# Fitting a minibinder to a DUF1795 domain-containing protein

A site that mixes charged, polar and hydrophobic groups poses an awkward problem: a binder must shield greasy side chains from water without leaving the polar ones unpaired. The DUF1795 domain-containing protein from Branchiibius presents such a surface, built from strands, helices and loops.

Target sequence: MGLMRRAGGAAVAAALSIAVLTGCSSGTSTTSGTSGTATTSTTAVPTPVTTTATGASVYGAYAFVQPAAWVVDAGRQTKGVTTYLKAPQPVSGVIPTFTVATSTVTPVPTLDDLATQGAITARQRGATVTNVADRIIGGEPAQGYVVTSSTPKTGTTGTQALSQTQYFVIHGGTIYVTTFTSSPASAPSLKATQDAILGSWSWTAP

Starting binder, 68 residues: MEEIQKEYEELKKKLEKLLKEVLKDDDDDQYFQFILQQIYNIIPLFFFSGKKKPEEIFEILEEKFLEN

Co-folded model of the target and the binder:
């Protein structure tokens, strides 16, 4: 079969940079003019949240409040990547993203199996995996971890450090993997943005 | 035995090679690593269930992650 591959034209919106002092600030506050309880840090201008009347952006079977000024990169969404959001500007050299991968596998694995296997795979690729507390996403239990890695930069001899917080959640027999990506240096200051996304999560179908 | 493990490694290599070709003109290294990570997270679930041949798994993952 002759296949015409899509050229991935990456249109990157500018990202808002947040600089905070972790541990000495009330860095749980991130907010902008969107619905819900999204909050920003108490120091620099936080990541804005969109102020749509509905308050949530719908991605098929789920919805959440999109941070203000973040944009969908539809060219990066596929059947298996149902959300690809980018911040408008890089923060510490990395454009923060929020992504959701979806899949169905029979039999449906447990969260513990998913998280354990995901951590093993990440370590085999040379990443560091750090535990995070379990949480609730859309009323469902979620397990996850943080993956810290360095990836080669195309066209250079250098690398880019990444911090990816991943959560696994199962709903209606479908596996959802959320990934919030940033630089390791900016990850603490962006945690409130991730928490606002995940805290606003709802399912649109059973 | 060792043939199963070899098939598993070959499947991973084939998918990575295809991803590199699909994204050869794209310098978004973050996206490349993200997709590769999703593929690697899911292959063991399909492969070690024993329900699908490597060729079937390749086609599923290609359709899911490597085609728009």

The binder meets the target mainly through its second helix, the loop before it and the end of its third helix. All structures and binding effects here are computed, not measured. Each round makes replacements in the parent, the best design so far.

## Round 1: Phe34→Met + Lys64→Glu

Binder Phe34, in helix 2, rests on target Val81, Tyr84 and Thr99. Binder Lys64, in helix 3, hydrogen-bonds to the target's Thr78–Gly80 loop and Thr102 backbone. In a word, the prediction is "worse", and the parent stays.

The binder shifts, Met34 misses target Tyr84, and Glu64 loses its bonds to target Lys79 and Thr102. Either the lost ring or the reversed charge could be responsible.

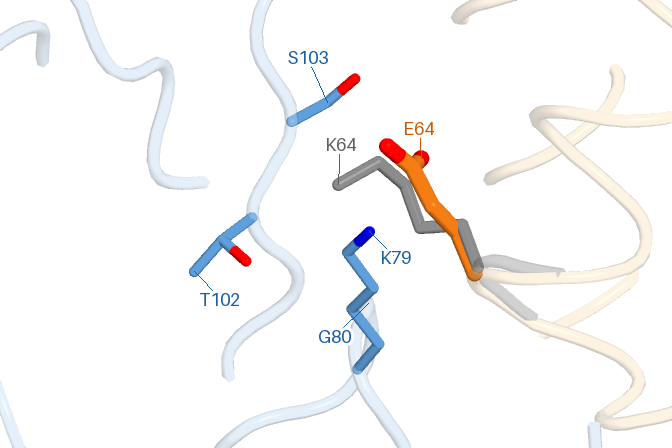
Lys64→Glu near target Lys79, Gly80, Thr102 and Ser103, with the old binder overlaid on the new pose, the old side chain gray, the new one orange and target residues blue. Throughout, dashed lines are the polar contacts of just the one model drawn; some don't hold up in repeat predictions, and the text doesn't count them.

## Round 2: Tyr40→Lys

Binder Tyr40, in helix 2, lies against target Thr121 and Arg125. With lysine there, the binder ends up with far weaker predicted binding.

Lys40 loses both contacts as the pose moves. A positive charge is probably a poor neighbor for arginine, so the tyrosine stays.

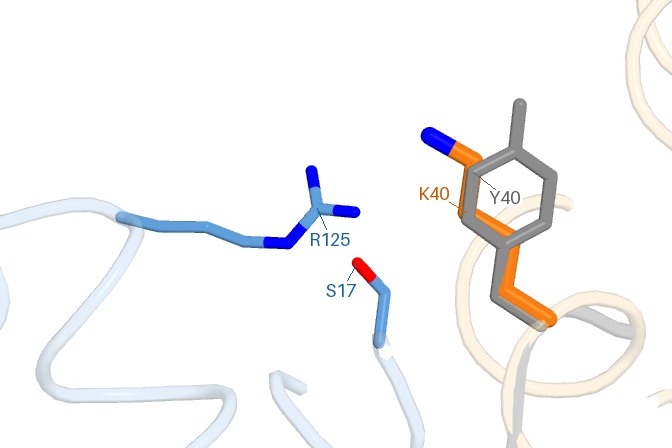
Tyr40→Lys with target Ser17 and Arg125, the old binder overlaid on the new pose.

## Round 3: Asn41→Phe

Binder Asn41, in helix 2, only grazes target Gly118, Thr121 and Gln166. The predicted effect of phenylalanine is an improvement, and this design becomes the parent.

Phe41 nestles against target Leu114, Gly118 and Phe168, although binder Tyr40 slips off target Thr121. The ring likely fills a hydrophobic hollow that the small, polar asparagine leaves open.

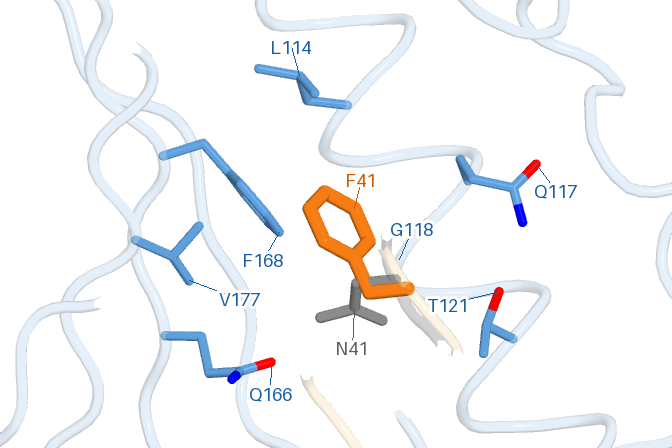
Asn41→Phe among target Leu114, Gly118, Thr121, Gln166 and Phe168.

## Round 4: Glu9→Pro

Binder Glu9, in helix 1, has no lasting contact with the target. Introduced into the parent, proline produces a predicted loss in binding and is dropped.

Pro9 makes no steady contact either, so contacts do not explain the result. Proline lacks the backbone NH that a helix needs and may distort the fold.

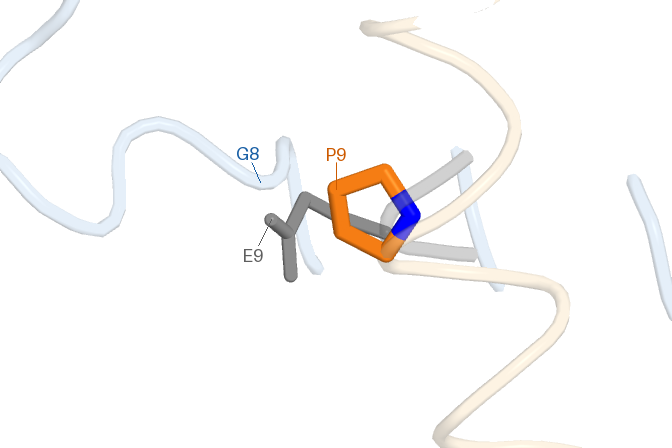
Glu9→Pro with target Gly8, the old binder overlaid on the new pose.

## Round 5: Gly50→Leu

Binder Gly50 ends helix 2 without a steady target partner. The leucine variant is predicted to bind far less tightly than the parent and is set aside.

Leu50 reaches target Val105, but the pose shifts and binder Lys64 loses its bond to target Thr102. Glycine may allow a turn here that leucine strains.

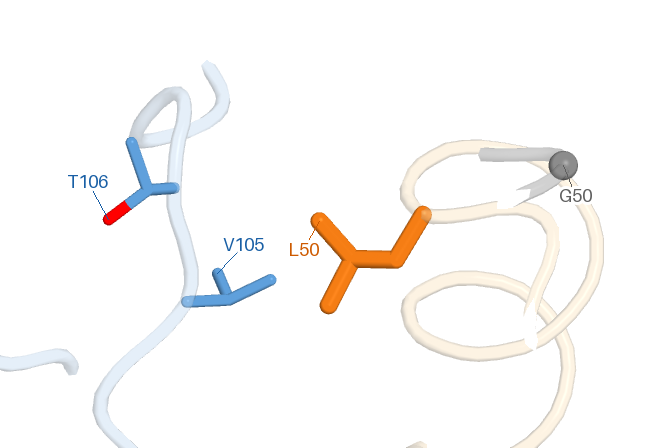
Gly50→Leu near target Val105 and Thr106, the old binder overlaid on the new pose.

## Round 6: Lys14→Arg + Phe34→Tyr

Binder Lys14, in helix 1, has no steady target contact, while Phe34 still sits on target Val81, Tyr84 and Thr99. The pair is classed as affinity-enhancing in the prediction, and both replacements enter the parent.

Tyr34 keeps target Val81, trades Tyr84 for Thr179 and hydrogen-bonds to Thr99. A ring bearing a hydroxyl plausibly suits this threonine-rich surface. Arg14 gains no contact, but neither replacement is tested alone, so the credit cannot be assigned.

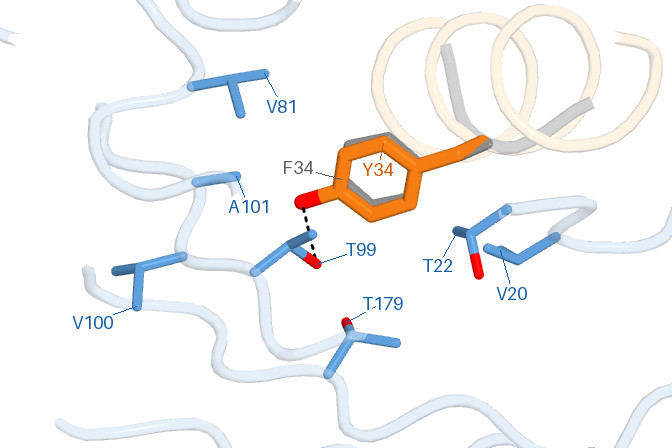
Phe34→Tyr beside target Val81, Thr99, Ala101 and Thr179.

## Round 7: Gln37→Ala + Tyr40→Asn

In helix 2, binder Gln37 hydrogen-bonds to target Gln164 and Gln166, and Tyr40 leans on target Arg125. Summed up briefly, the prediction is "much worse", and neither is kept.

Both new side chains merely brush the target. Alanine cannot make the glutamine's bonds and asparagine covers little of the arginine, so both losses may matter.

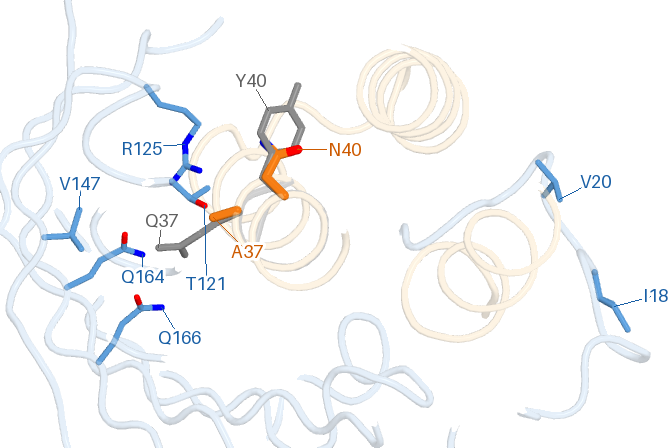
Gln37→Ala + Tyr40→Asn near target Thr121, Arg125, Gln164 and Gln166.

## Round 8: Ile4→Glu + Gln38→Asn

Binder Ile4, in helix 1, makes no steady target contact, and Gln38, in helix 2, touches target Ala101. With this pair, modelled binding ends up far weaker, so the parent stands.

The shorter Asn38 hardly reaches the target, and binder Tyr31 loses its bond to target Arg76. Lost reach may be the cause, or Glu4 may unsettle the binder's own packing.

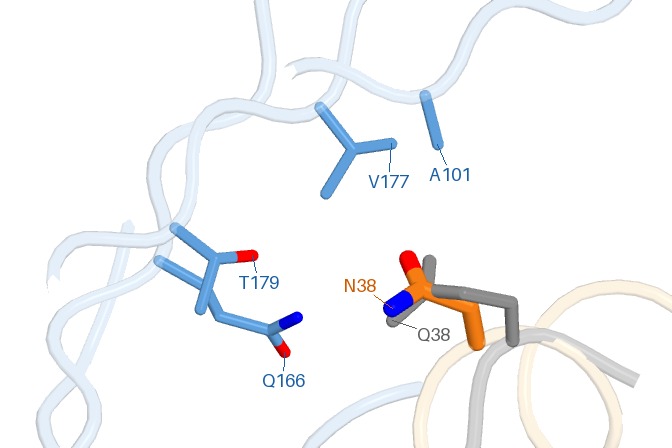
Gln38→Asn near target Ala101, Gln166, Val177 and Thr179.

## Round 9: Gln30→Thr + Tyr31→Gln

Early in helix 2, binder Gln30 now only skims target Val94, Ile95 and Leu162. Binder Tyr31 lies on target Arg76 and Tyr84 and bonds to the arginine's backbone. The computed effect is a large reduction in binding, and the pair is discarded.

The complex cannot be modelled reliably, leaving no new contacts to read. Losing the tyrosine is a plausible cause, though threonine is also a poor helix former.

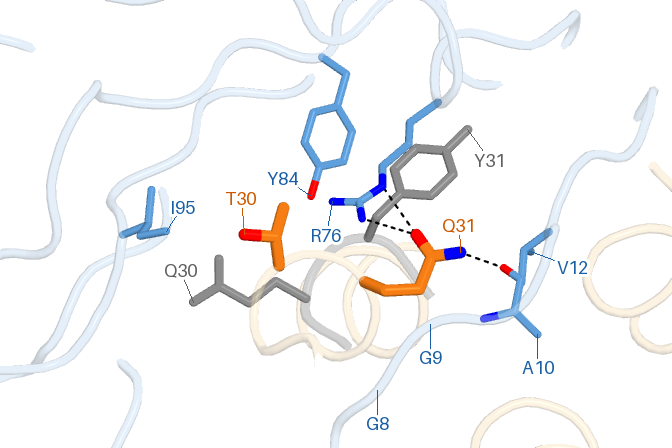
Gln30→Thr + Tyr31→Gln with target Arg76, Tyr84 and Ile95.

## Round 10: Asp29→Pro

Binder Asp29 begins helix 2, touching target Lys153 and hydrogen-bonding to Thr154. Proline produces essentially no net change in predicted binding, and the parent is retained.

Pro29 rests on target Pro152 and Thr154, while the backbone of binder Asp27 picks up a bond to Thr154, perhaps compensating. Helices generally tolerate proline in their first turn.

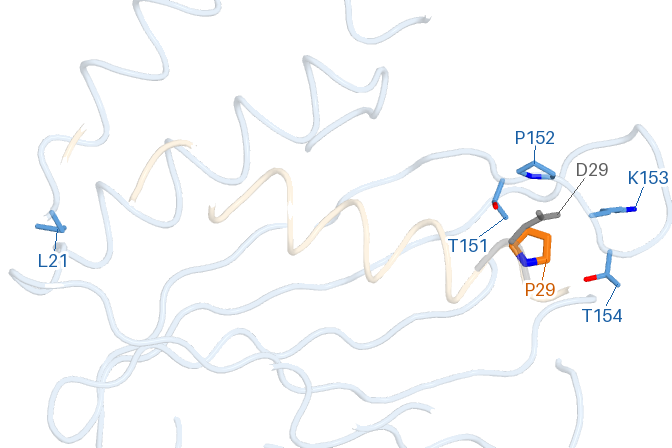
Asp29→Pro beside target Pro152, Lys153 and Thr154.

## Round 11: Phe41→Met + Phe65→Ser

Binder Phe41 contacts target Leu114, Gly118 and Phe168, and Phe65, in helix 3, covers target Gly80 and Val81. This variant is expected to bind much less tightly than the parent and is not kept.

Met41 misses target Leu114, and Ser65 leaves the Gly80 loop. Both places probably lose hydrophobic burial, in unknown shares.

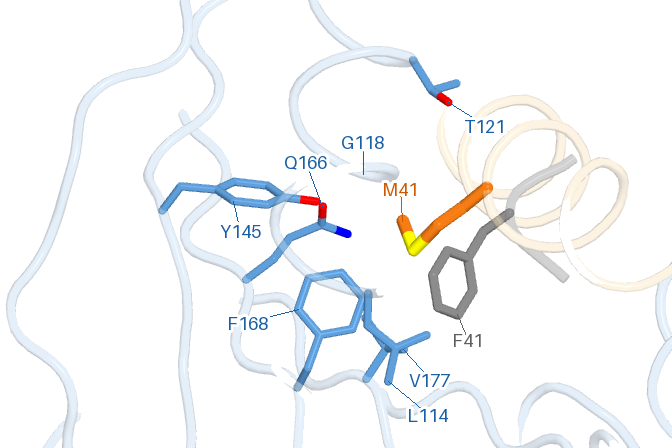
Phe41→Met among target Leu114, Gly118 and Phe168.

## Round 12: Gln30→Ser

Binder Gln30 makes only glancing contact with target Val94, Ile95 and Leu162. Serine is classed as affinity-reducing in the prediction, so glutamine stays.

Ser30 also touches little, so local contacts explain little. Binder Gln37 loses its bond to target Gln164, perhaps because a weaker helix former changes how helix 2 sits.

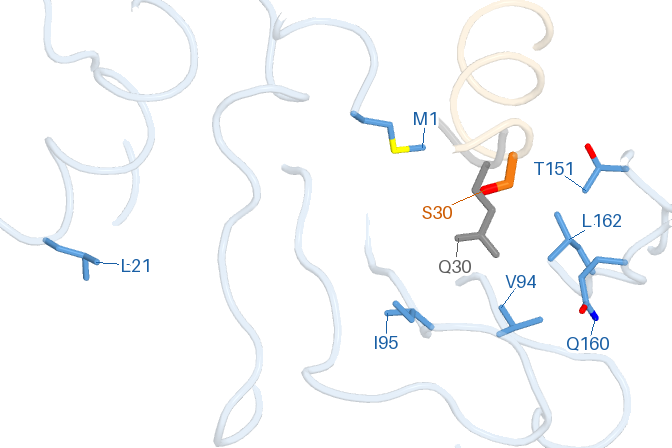
Gln30→Ser near target Val94, Ile95, Thr151 and Leu162.

## Round 13: Tyr31→Phe + Lys64→Tyr

Binder Tyr31 bonds to the backbone of target Arg76, and Lys64 to the backbone of target Thr102 and the Thr78–Gly80 loop. The one-word prediction is "worse", leaving the parent unchanged.

Phe31 still lies on target Arg76 and Tyr84 but, lacking a hydroxyl, loses the bond. Tyr64 holds the loop but not Thr102. Either missing bond could account for the decline.

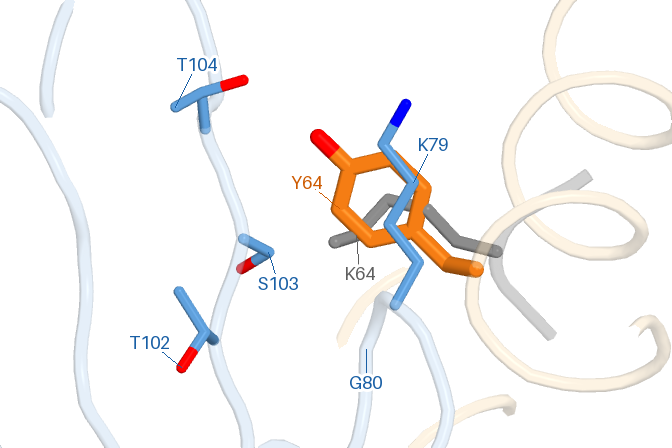
Lys64→Tyr beside target Lys79, Gly80, Thr102 and Ser103.

## Round 14: Phe65→Thr

Binder Phe65 lies over target Gly80 and Val81. With threonine instead, the binder ends up far weaker in predicted binding, and phenylalanine stays.

Thr65 finds no steady partner, and binder Glu63 loses its salt bridge to target Lys79. The broad ring probably anchors helix 3 on the loop, which a small polar side chain cannot do.

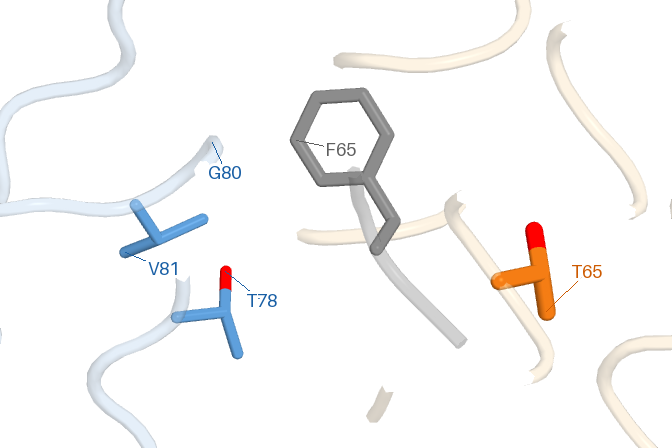
Phe65→Thr near target Thr78, Gly80 and Val81.

## Round 15: Tyr34→Ala

Binder Tyr34 contacts target Val81 and Thr179 and hydrogen-bonds to Thr99. The predicted effect of alanine is a steep reduction in binding, so it is rejected.

No trustworthy arrangement of the complex emerges. Removing both ring and hydroxyl likely leaves a gap at the heart of the interface.

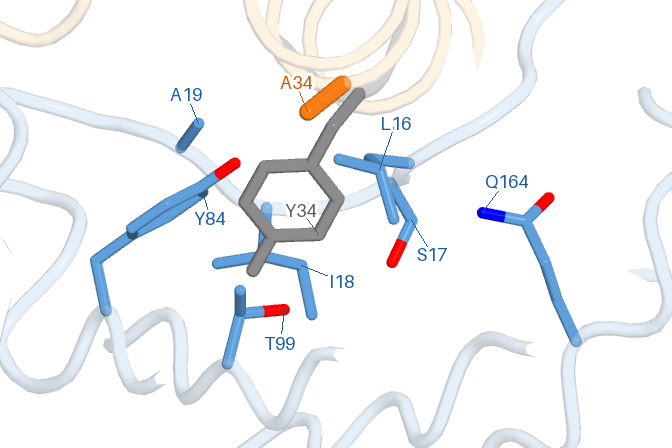
Tyr34→Ala with target Tyr84, Thr99 and Gln164.

## Round 16: Tyr8→Asp + Tyr40→Met

Binder Tyr8, in helix 1, has no steady target partner, while Tyr40 rests on target Arg125. Together the replacements leave computed binding about the same, and the parent is kept.

Asp8 makes no steady contact, and Met40 touches target Arg125 and Ala14. Set beside the lysine and asparagine variants, this suggests that position 40 needs uncharged bulk more than a ring, although Asp8 clouds the comparison.

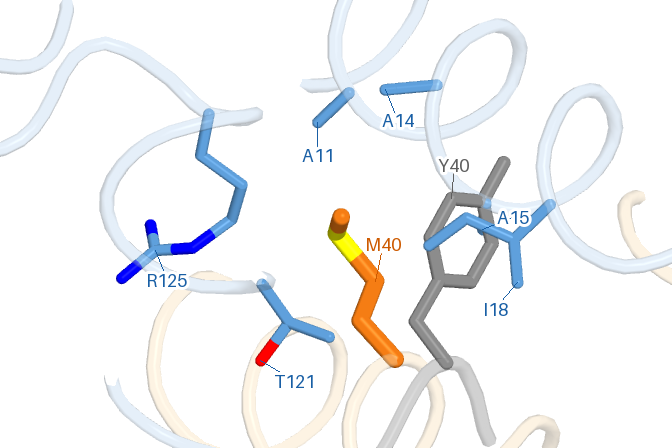
Tyr40→Met near target Ala14, Thr121 and Arg125.

## Round 17: Phe41→Leu + Phe65→Asn

Binder Phe41 sits against target Leu114, Gly118 and Phe168, and Phe65 against target Gly80 and Val81. The variant is predicted to bind far less tightly than the parent and is dropped.

Leu41 touches target Phe168 and Val177 but not Leu114, and Asn65 moves to target Gln124. Since replacing Phe65 alone is very costly in round 14, this says little about leucine itself.

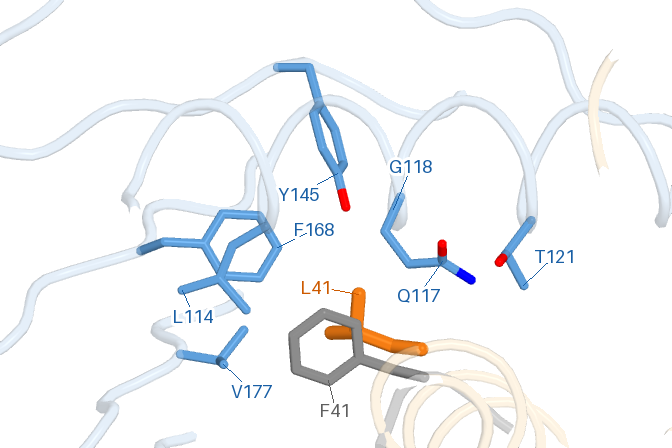
Phe41→Leu among target Leu114, Gly118, Phe168 and Val177.

## The overall best design

The best design comes from round 6 and carries Lys14→Arg + Phe34→Tyr + Asn41→Phe. It is predicted to bind far better than the starting binder, and its interface is modelled with confidence.

Final sequence: MEEIQKEYEELKKRLEKLLKEVLKDDDDDQYFQYILQQIYFIIPLFFFSGKKKPEEIFEILEEKFLEN

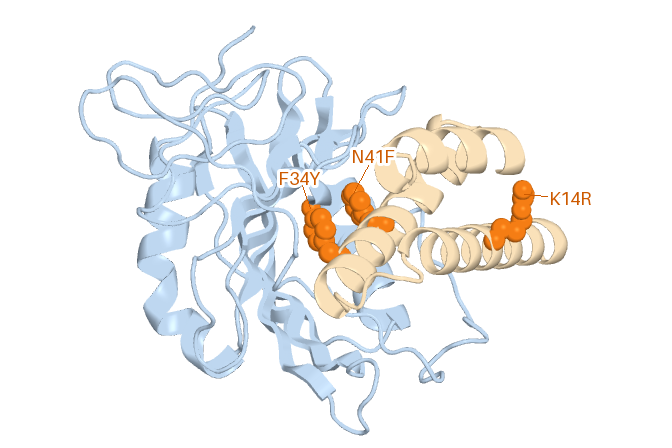
The whole final complex, with the target pale blue, the binder pale orange and side chains that differ from the start as orange spheres.

## What this target wants from a binder

The predictions favor aromatic side chains at binder positions 34, 41 and 65: tyrosine over target Val81 and Thr99, phenylalanine against target Leu114 and Phe168, and phenylalanine on target Gly80 and Val81. Position 40 appears to need a large, uncharged side chain beside target Arg125.

Around these anchors, the favored design keeps binder Tyr31 bonded to target Arg76, Gln37 to target Gln164 and Gln166, Lys64 to target Thr102, and Gln38 against target Ala101, though these are tested only in paired replacements. Binder Asp26 and Asp28 form salt bridges with target Arg76, as Glu63 does with target Lys79. Position 29 tolerates proline.

The predictions disfavor shrinking the rings at binder positions 34 and 65, lysine at 40, serine at 30, proline inside helix 1, and leucine in place of the glycine that ends helix 2.